The target was the GyrI-like small molecule binding domain-containing protein from Spirosoma.

Target sequence: MYIERDKYDQLPFAIQTGALQLWGTLLASYQQANELHQLYQFNDFLAELHYNQQQQVVGISTFPVLIN

Starting minibinder sequence: MSKEEEEREEREELKGRLKFYIAAFENLEEQAKDDEELVEGAREVREDAETYLAEADEMEVDELAEIVEDIRASISEILRRIREAKAAQ

Backbone model:
């Protein structure tokens, strides 16, 4: 599934989360204060998925792989 | 919370992010294993990140934050090069 970073950032939060979990490639994960962080590669960008202590997704940050 | 406590917490968060990115480089090295130049490039940045992690307690928080962002940007660059190398095959 291909979605440009600009358009990905405009998607509803639940769709953003589902796309990473279904089609992203997990590069790394770590725990900070019992909160899980996952780094995904997805299409032409990186995305960090942040879970709270109840394992609910509370944040998504994206970073370009390609500069413009 | 005091300024010193805020900086200590931020430093610990930045150190956690370095560990996070180091793990990501290990994954990228595996993805690039058929390309010796790409593997070496990823390894060099990972080793730099490990050095910064070991020195993190002696660095200013603002300096450490800049380094952590540079390391994250290197992940993006290495991933881009891996994708280009595979497309050229």
């Amino acid at each position: 599934m291909y979605i440009e970073r600009d358009k990905y950032d405009q998607l509803p939060f639940a769709i953003q989360t589902g796309a990473l979990q279904l089609w992203g490639t997990l590069l790394a994960s770590y725990q900070q204060a019992n909160e899980l962080h996952q780094l995904y590669q997805f299409n032409d960008f990186l995305a960090e998925l942040h879970y709270n202590q109840q394992q609910q997704v509370v944040g998504i940050s994206t970073f370009p792989v390609l500069i413009n | 919370m005091s300024k010193e406590e805020e900086e200590r917490e931020e430093r610990e968060e930045l150190k956690g992010r370095l560990k996070f990115y180091i793990a990501a480089f290990e994954n990228l090295e595996e993805q690039a294993k058929d390309d010796e130049e790409l593997v070496e490039g990823a390894r060099e940045v990972r080793e730099d990140a490990e050095t910064y992690l070991a020195e993190a307690d002696e660095m200013e928080v603002d300096e450490l934050a800049e380094i952590v962002e540079d390391i994250r940007a290197s992940i993006s660059e290495i991933l881009r090069r891996i994708r280009e190398a595979k497309a050229a095959q």

All structures and outcomes here came from computed predictions, and none was measured.

The first mutant set Q31M against the starting design, and the advantage in predicted binding went to the starting design, which remained the baseline. Q31, on the binder's first helix, had formed a hydrogen bond with target Q41. Methionine has a similar reach but no amide, so it probably could not stand in as a partner. The mutant could not be placed reliably on the target, leaving its new contacts unknown.

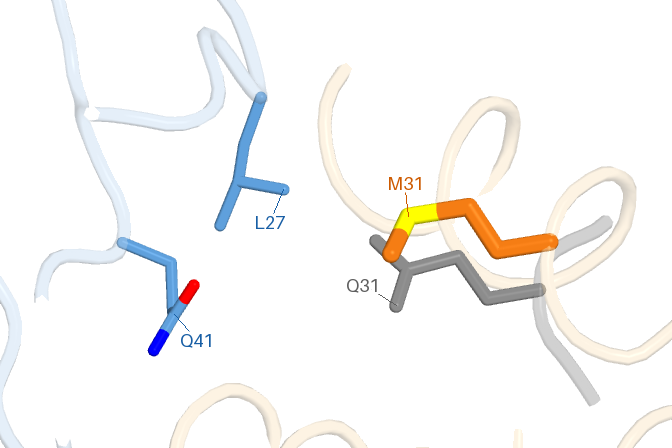
Q31M beside target L27 and Q41, with the old side chain in gray, the new one in orange and target residues in blue. Each close-up shows one of several predicted models, with close polar atoms joined by dashes; the text counts only contacts that most of the models share.

A65G, in the third helix, gave a binder predicted to be on par with the baseline. Neither alanine nor glycine made lasting contact with the target there. Elsewhere, binder F20 stopped resting against target S29, at no evident cost. The replacement was not kept.

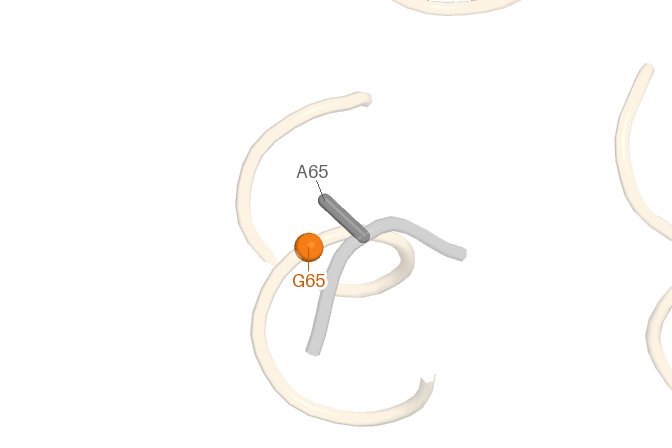
A65G, with no target residue near enough to draw.

The mutant carrying R17N, F20Y and S76P, set against the baseline, was a weaker binder in the prediction. In the first helix, R17 had formed a salt bridge with target E48, and F20 had covered a patch including target Y30, H37 and L39. In the third, S76 had hydrogen-bonded to the backbone of target P64. No dependable bound arrangement emerged for the mutant. The lost charge, the added hydroxyl or proline's disruption of the helix could each have contributed.

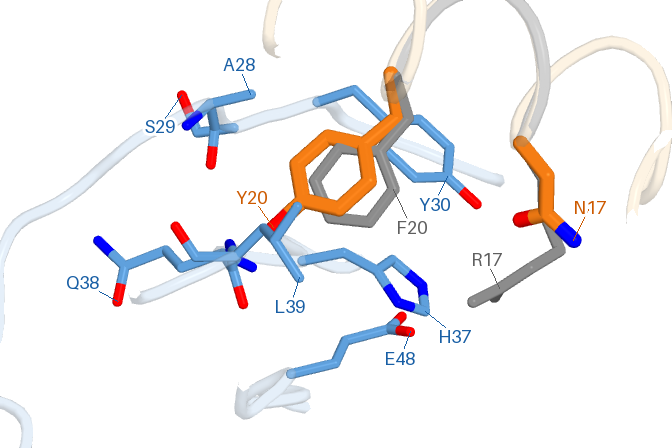
F20Y and R17N overlaid on the earlier design's pose, near target Y30, H37, L39 and E48.

What F20L did was boost predicted binding, and this mutant became the baseline. Leucine kept phenylalanine's contacts with target A28, S29, Y30, H37, Q38 and L39, giving up only E48. Its neighbours gained interactions: binder K19 now lay against target Y30 and hydrogen-bonded to it, and binder Y21 formed a hydrogen bond with target E48. A smaller hydrophobic side chain may have let the helix settle more comfortably onto the target's strands.

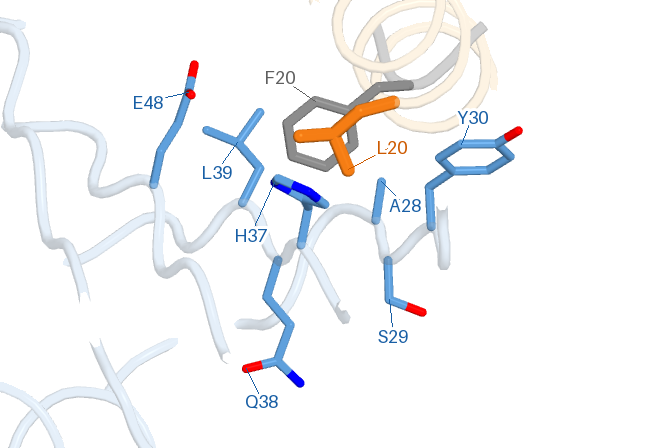
F20L among target A28, S29, Y30, H37, Q38, L39 and E48.

Next came G16Y with R72V, and the resulting binder was modelled as looser than the baseline. In the first helix, G16 had only grazed target Y30 and Q32, whereas tyrosine pressed against both and hydrogen-bonded to target H37. In the third, valine kept arginine's contact with target F63 but removed a positive charge. Some packing was gained elsewhere, but the hydrogen bonds from binder Y21 to target E48 and from the binder's E12 backbone to target Q32 disappeared. The new contacts may not have made up for those displaced.

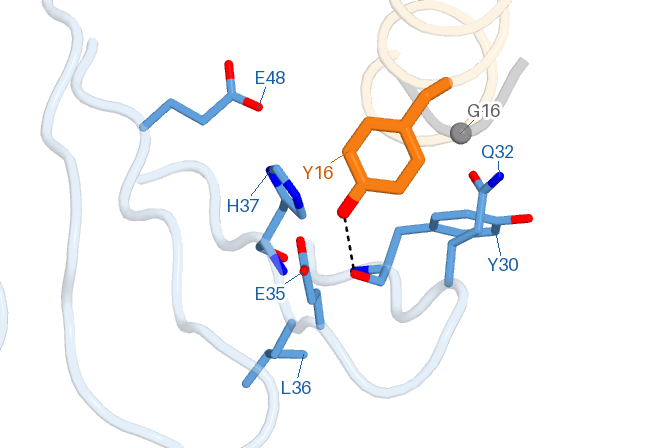
G16Y near target Y30, Q32 and H37.

In the mutant with K19A and Y21N, the predicted bond with the target was far weaker than in the baseline. These first-helix positions had hydrogen-bonded to target Y30 and E48, respectively, and leaned against them. The mutant had no trustworthy placement. Alanine lacks a polar tip, and asparagine lacks tyrosine's reach and ring, so both interactions were plausibly damaged, though this pair alone could not show which mattered more.

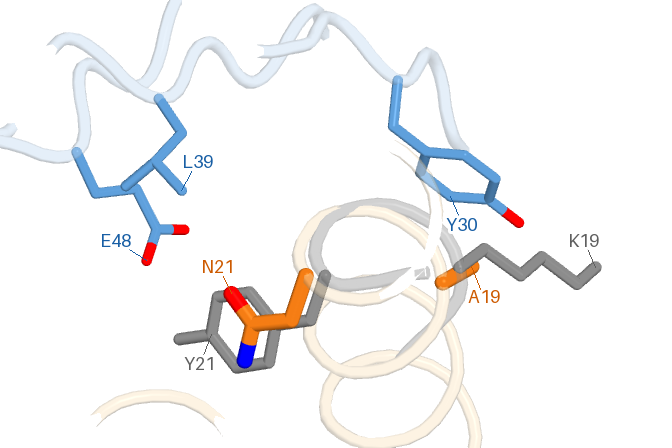
Y21N and K19A with target Y30, L39 and E48.

R80Y versus the baseline was a tie in computed binding. The arginine, in the third helix, had rested on target L66, while tyrosine only brushed target V65. Losing that contact without a clear penalty suggested that it contributed little. R80 stayed.

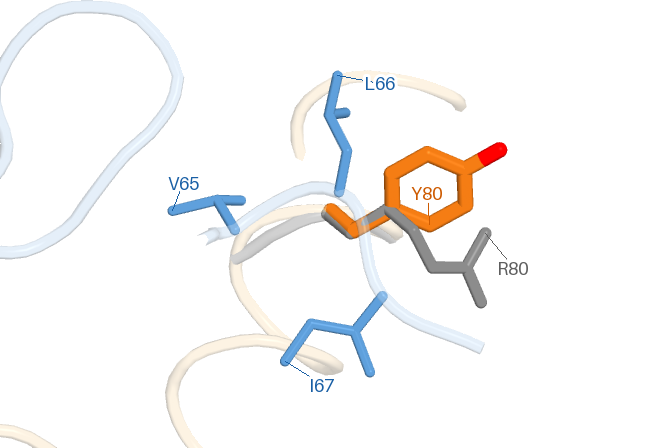
R80Y beside target V65, L66 and I67.

Y21I, A24H and R83E together gave what was predicted to be a far poorer binder than the baseline. Binder Y21 had hydrogen-bonded to target E48, A24 had skimmed target L27, A28 and L39, and R83, late in the third helix, had hydrogen-bonded to the backbone of target N43. The mutant's position on the target was uncertain. Isoleucine removed a hydroxyl, histidine added bulk where room may have been scarce, and glutamate reversed a charge, so no single cause could be assigned.

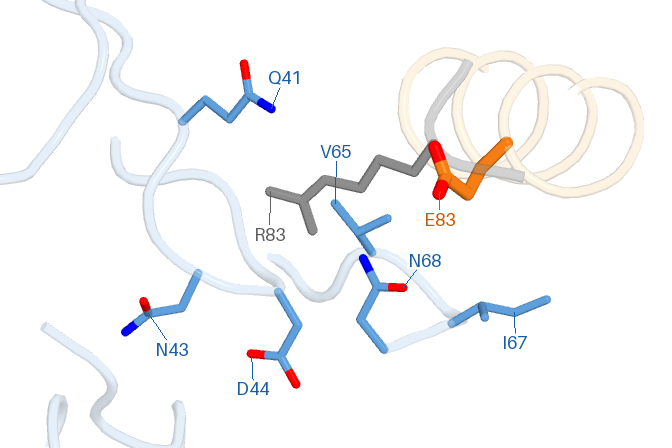
R83E overlaid on the earlier design's pose, near target Q41, N43 and D44.

The R72D mutant, compared with the baseline, was a far weaker binder by prediction. Arginine had lain against target F63, and with aspartate no convincing complex emerged. Arginine's long chain and flat charged group suit an aromatic ring. A short carboxylate probably covered that ring poorly, and it may also have been repelled by the nearby target E48.

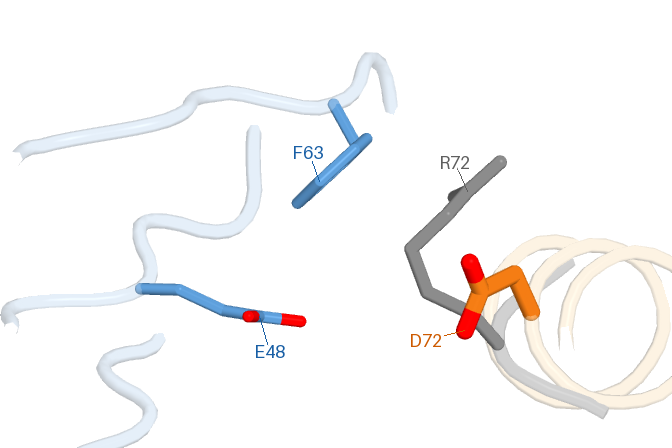
R72D overlaid on the earlier design's pose, with target E48 and F63.

What A23Q and E84W did, basically, was leave predicted binding as it was. In the first helix, alanine's faint contacts with target L27 and A28 gave way to a glutamine that sat on A28 and hydrogen-bonded to the backbone of target S29. However, binder N27 lost its hydrogen bond to the backbone of target L27, perhaps cancelling the gain. Position 84 went from no lasting contact to just grazing target N68. Neither replacement was retained.

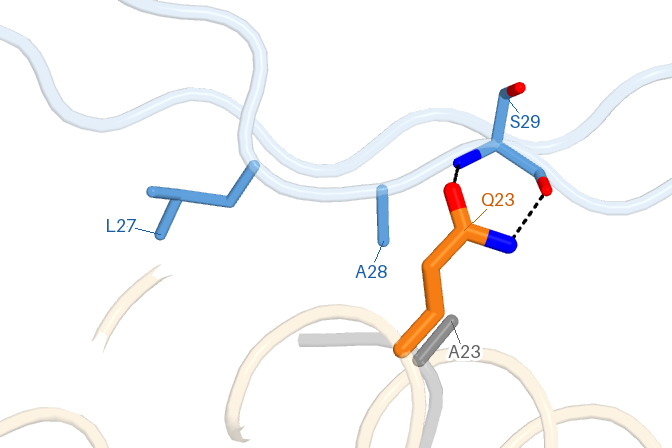
A23Q next to target L27, A28 and S29.

The next pair evaluated was E12M and E13L, and the binder was expected to be about as tight as the baseline, which stayed unchanged. Position 12, in the first helix, hydrogen-bonded to target Q32 through its backbone, so methionine could preserve that bond. Position 13 lay at the edge of contact with Q32 both before and after. The added hydrophobic surface apparently found little to cover.

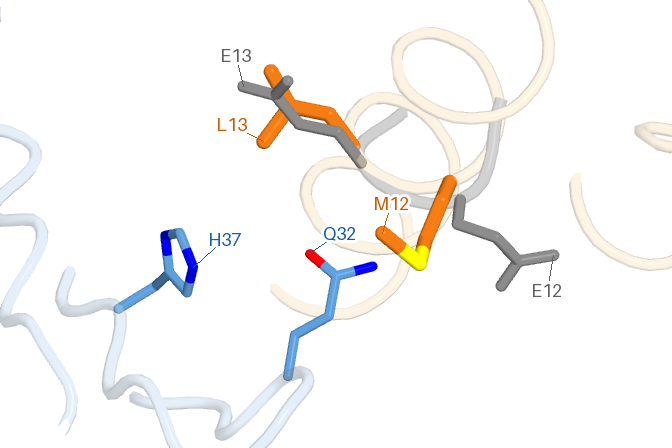
E12M and E13L near target Q32 and H37.

With K19A and E77K, the modelled bond with the target was about as strong as in the baseline. Alanine lost lysine's hydrogen bond to target Y30 but still touched that residue, while position 77 in the third helix made no persistent contact in either form. The hydrogen bond therefore seemed dispensable, which pointed to Y21N as the likelier cause of the large loss when it accompanied K19A. This pair was not carried forward.

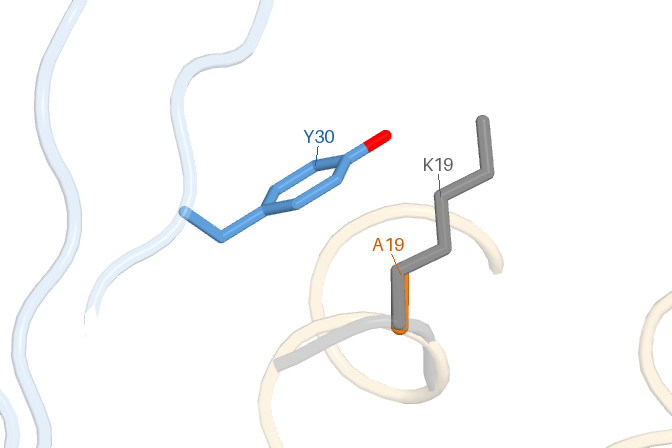
K19A beside target Y30.

D35F, S76T and R83M versus the baseline ended with the predicted advantage going to the mutant, which became the new baseline. In the third helix, threonine gave up serine's hydrogen bond to the backbone of target P64, kept target V65 and added target L46. Methionine traded arginine's hydrogen bond to the backbone of target N43 for contact with target L66. Loop position 35 had no regular partner before or after. Nonpolar packing may have suited this hydrophobic patch better than the hydrogen bonds had, but none of the three replacements was tested alone.

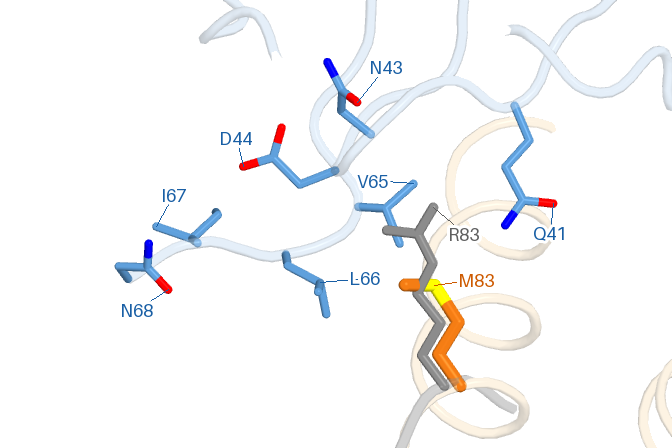
R83M with target N43, D44, V65 and L66.

K19H and A23L in the first helix made a better predicted binder than the baseline, and both were carried forward. Histidine stayed against target Y30 without lysine's hydrogen bond. Leucine also reached Y30, where alanine had only skirted target L27 and A28. Flanking the tyrosine with a ring and a branched hydrophobic chain plausibly buried more of it, although the share due to each replacement was unknown.

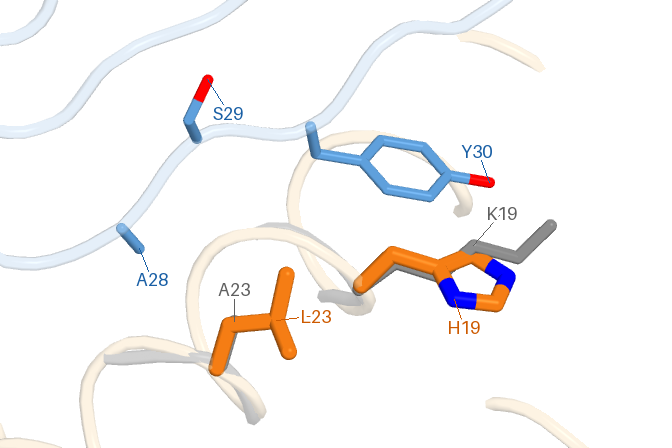
A23L and K19H around target A28, S29 and Y30.

The mutant with E6R, I78S and L79V, set against the baseline, was computed to be an equivalent binder and was not adopted. Binder positions 6 and 78 had no sustained target contact with either side chain. At position 79 in the third helix, valine kept leucine's contacts with target Q41 and V65 and added L46, suggesting that a smaller hydrophobic residue could do the same job.

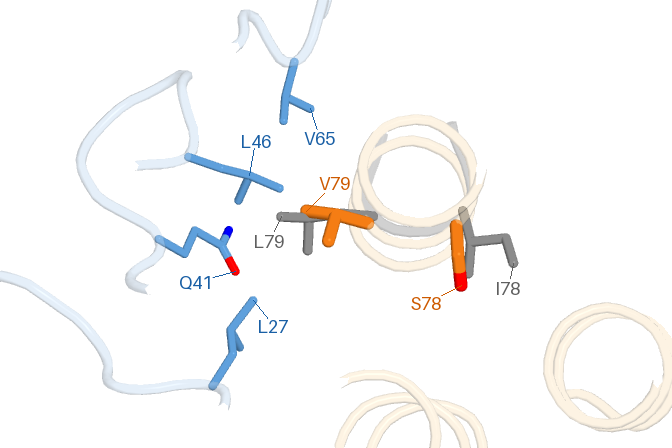
L79V and I78S with target L27, Q41, L46 and V65.

What E13F, A24S and Q31M did was sharply reduce predicted binding. All three lay in the first helix. Position 13 remained in marginal contact with target Q32 and H37. Serine pressed on target L27, where alanine had lightly met L27, A28 and L39, and methionine lost glutamine's slight contact with target Q41. Binder I75 also came away from target L39. These modest shifts did not readily explain so large a drop, though a hydroxyl among leucines may have been costly, and Q31M alone had already fared poorly.

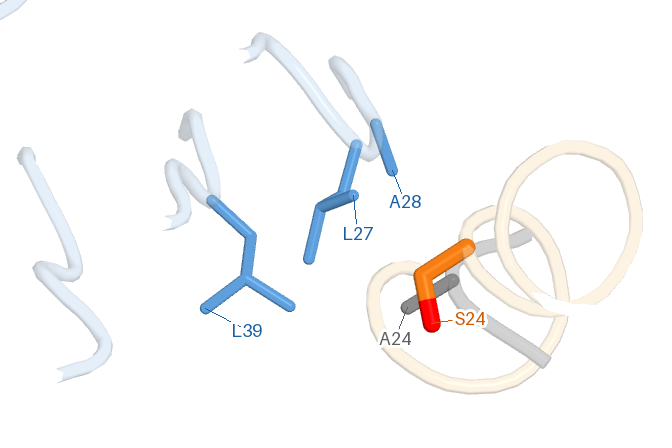
A24S facing target L27, A28 and L39.

It was E69D with L79V that came next, and the result was predicted to bind about as tightly as the baseline. Shortening the acidic side chain at position 69, in the third helix, left it still without a stable partner. Valine again preserved leucine's contacts with target Q41 and V65, consistent with some tolerance for size there. The baseline was retained.

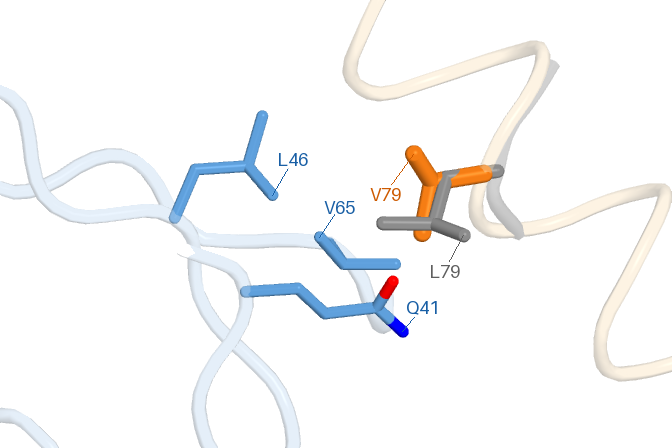
L79V beside target Q41, L46 and V65.

In the mutant with H19A and N27Y, the computed bond with the target was far weaker than in the baseline. Binder position 19 still met target Y30, and binder position 27 still met target L27, so the contacts offered no clear explanation. Alanine at 19 had been tolerated in an earlier baseline, casting some suspicion on the bulky tyrosine, but losing the histidine ring could also have mattered.

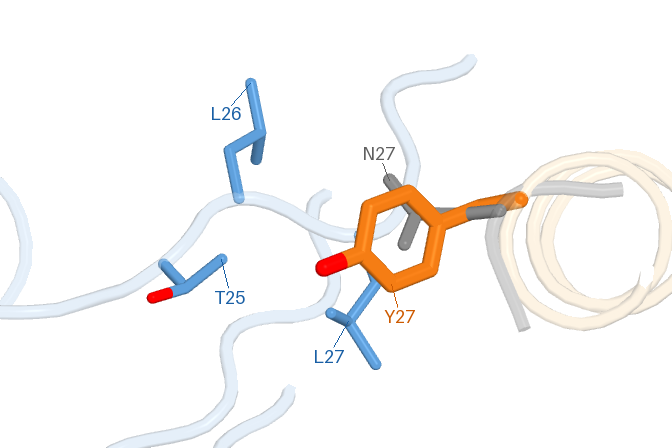
N27Y near target T25, L26 and L27.

E63D, A73K and L79V versus the baseline produced a tie in predicted binding, and none was kept. Binder positions 63 and 73, both in the third helix, formed no lasting target contacts before or after. Valine held on to target Q41 and V65 as leucine had, while binder I75 lost contact with target L46 without an evident penalty.

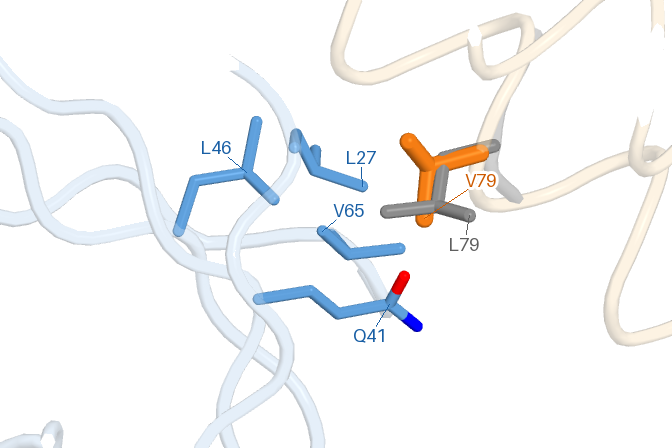
L79V among target L27, Q41, L46 and V65.

The best design overall carried K19H, F20L, A23L, D35F, S76T and R83M. It was predicted to bind far better than the starting design, and its interface was modelled with confidence.

Final sequence: MSKEEEEREEREELKGRLHLYILAFENLEEQAKDFEELVEGAREVREDAETYLAEADEMEVDELAEIVEDIRASITEILRRIMEAKAAQ

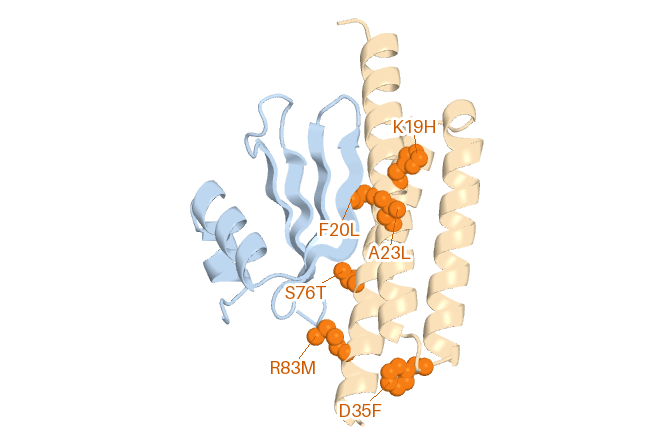
The whole final complex, with the target in pale blue, the binder in pale orange and side chains that differ from the start as orange spheres.

The predictions favored a binder whose first helix laid hydrophobic side chains across the target's strands. Leucine at binder position 20 was central, covering target A28 to Y30 and H37 to L39, and it was the only improvement isolated as a single replacement. Binder H19 and L23 were favored as a pair against target Y30. Beside this patch, target E48 was met by a positive charge from binder R17 and a hydrogen bond from binder Y21. Every mutant that replaced either fared worse, though always with other replacements present.

On the third helix, the predictions favored the long, positive R72 against target F63, with I75, T76 and L79 presenting nonpolar surface to the region around target L39, L46 and V65. Valine appeared to serve as well as leucine at 79, and R80 could be exchanged for tyrosine. T76 and M83 were favored as part of a group with F35, despite the loss of two hydrogen bonds to the target's backbone.

The clearest things to avoid in the binder were aspartate at 72 and methionine at 31. Tyrosine at 16 or 27, histidine or serine in place of the small A24, and proline at 76 were also suspect, having appeared only in losing combinations. Extra contacts alone did not ensure better predicted binding, especially when existing hydrogen bonds were lost elsewhere.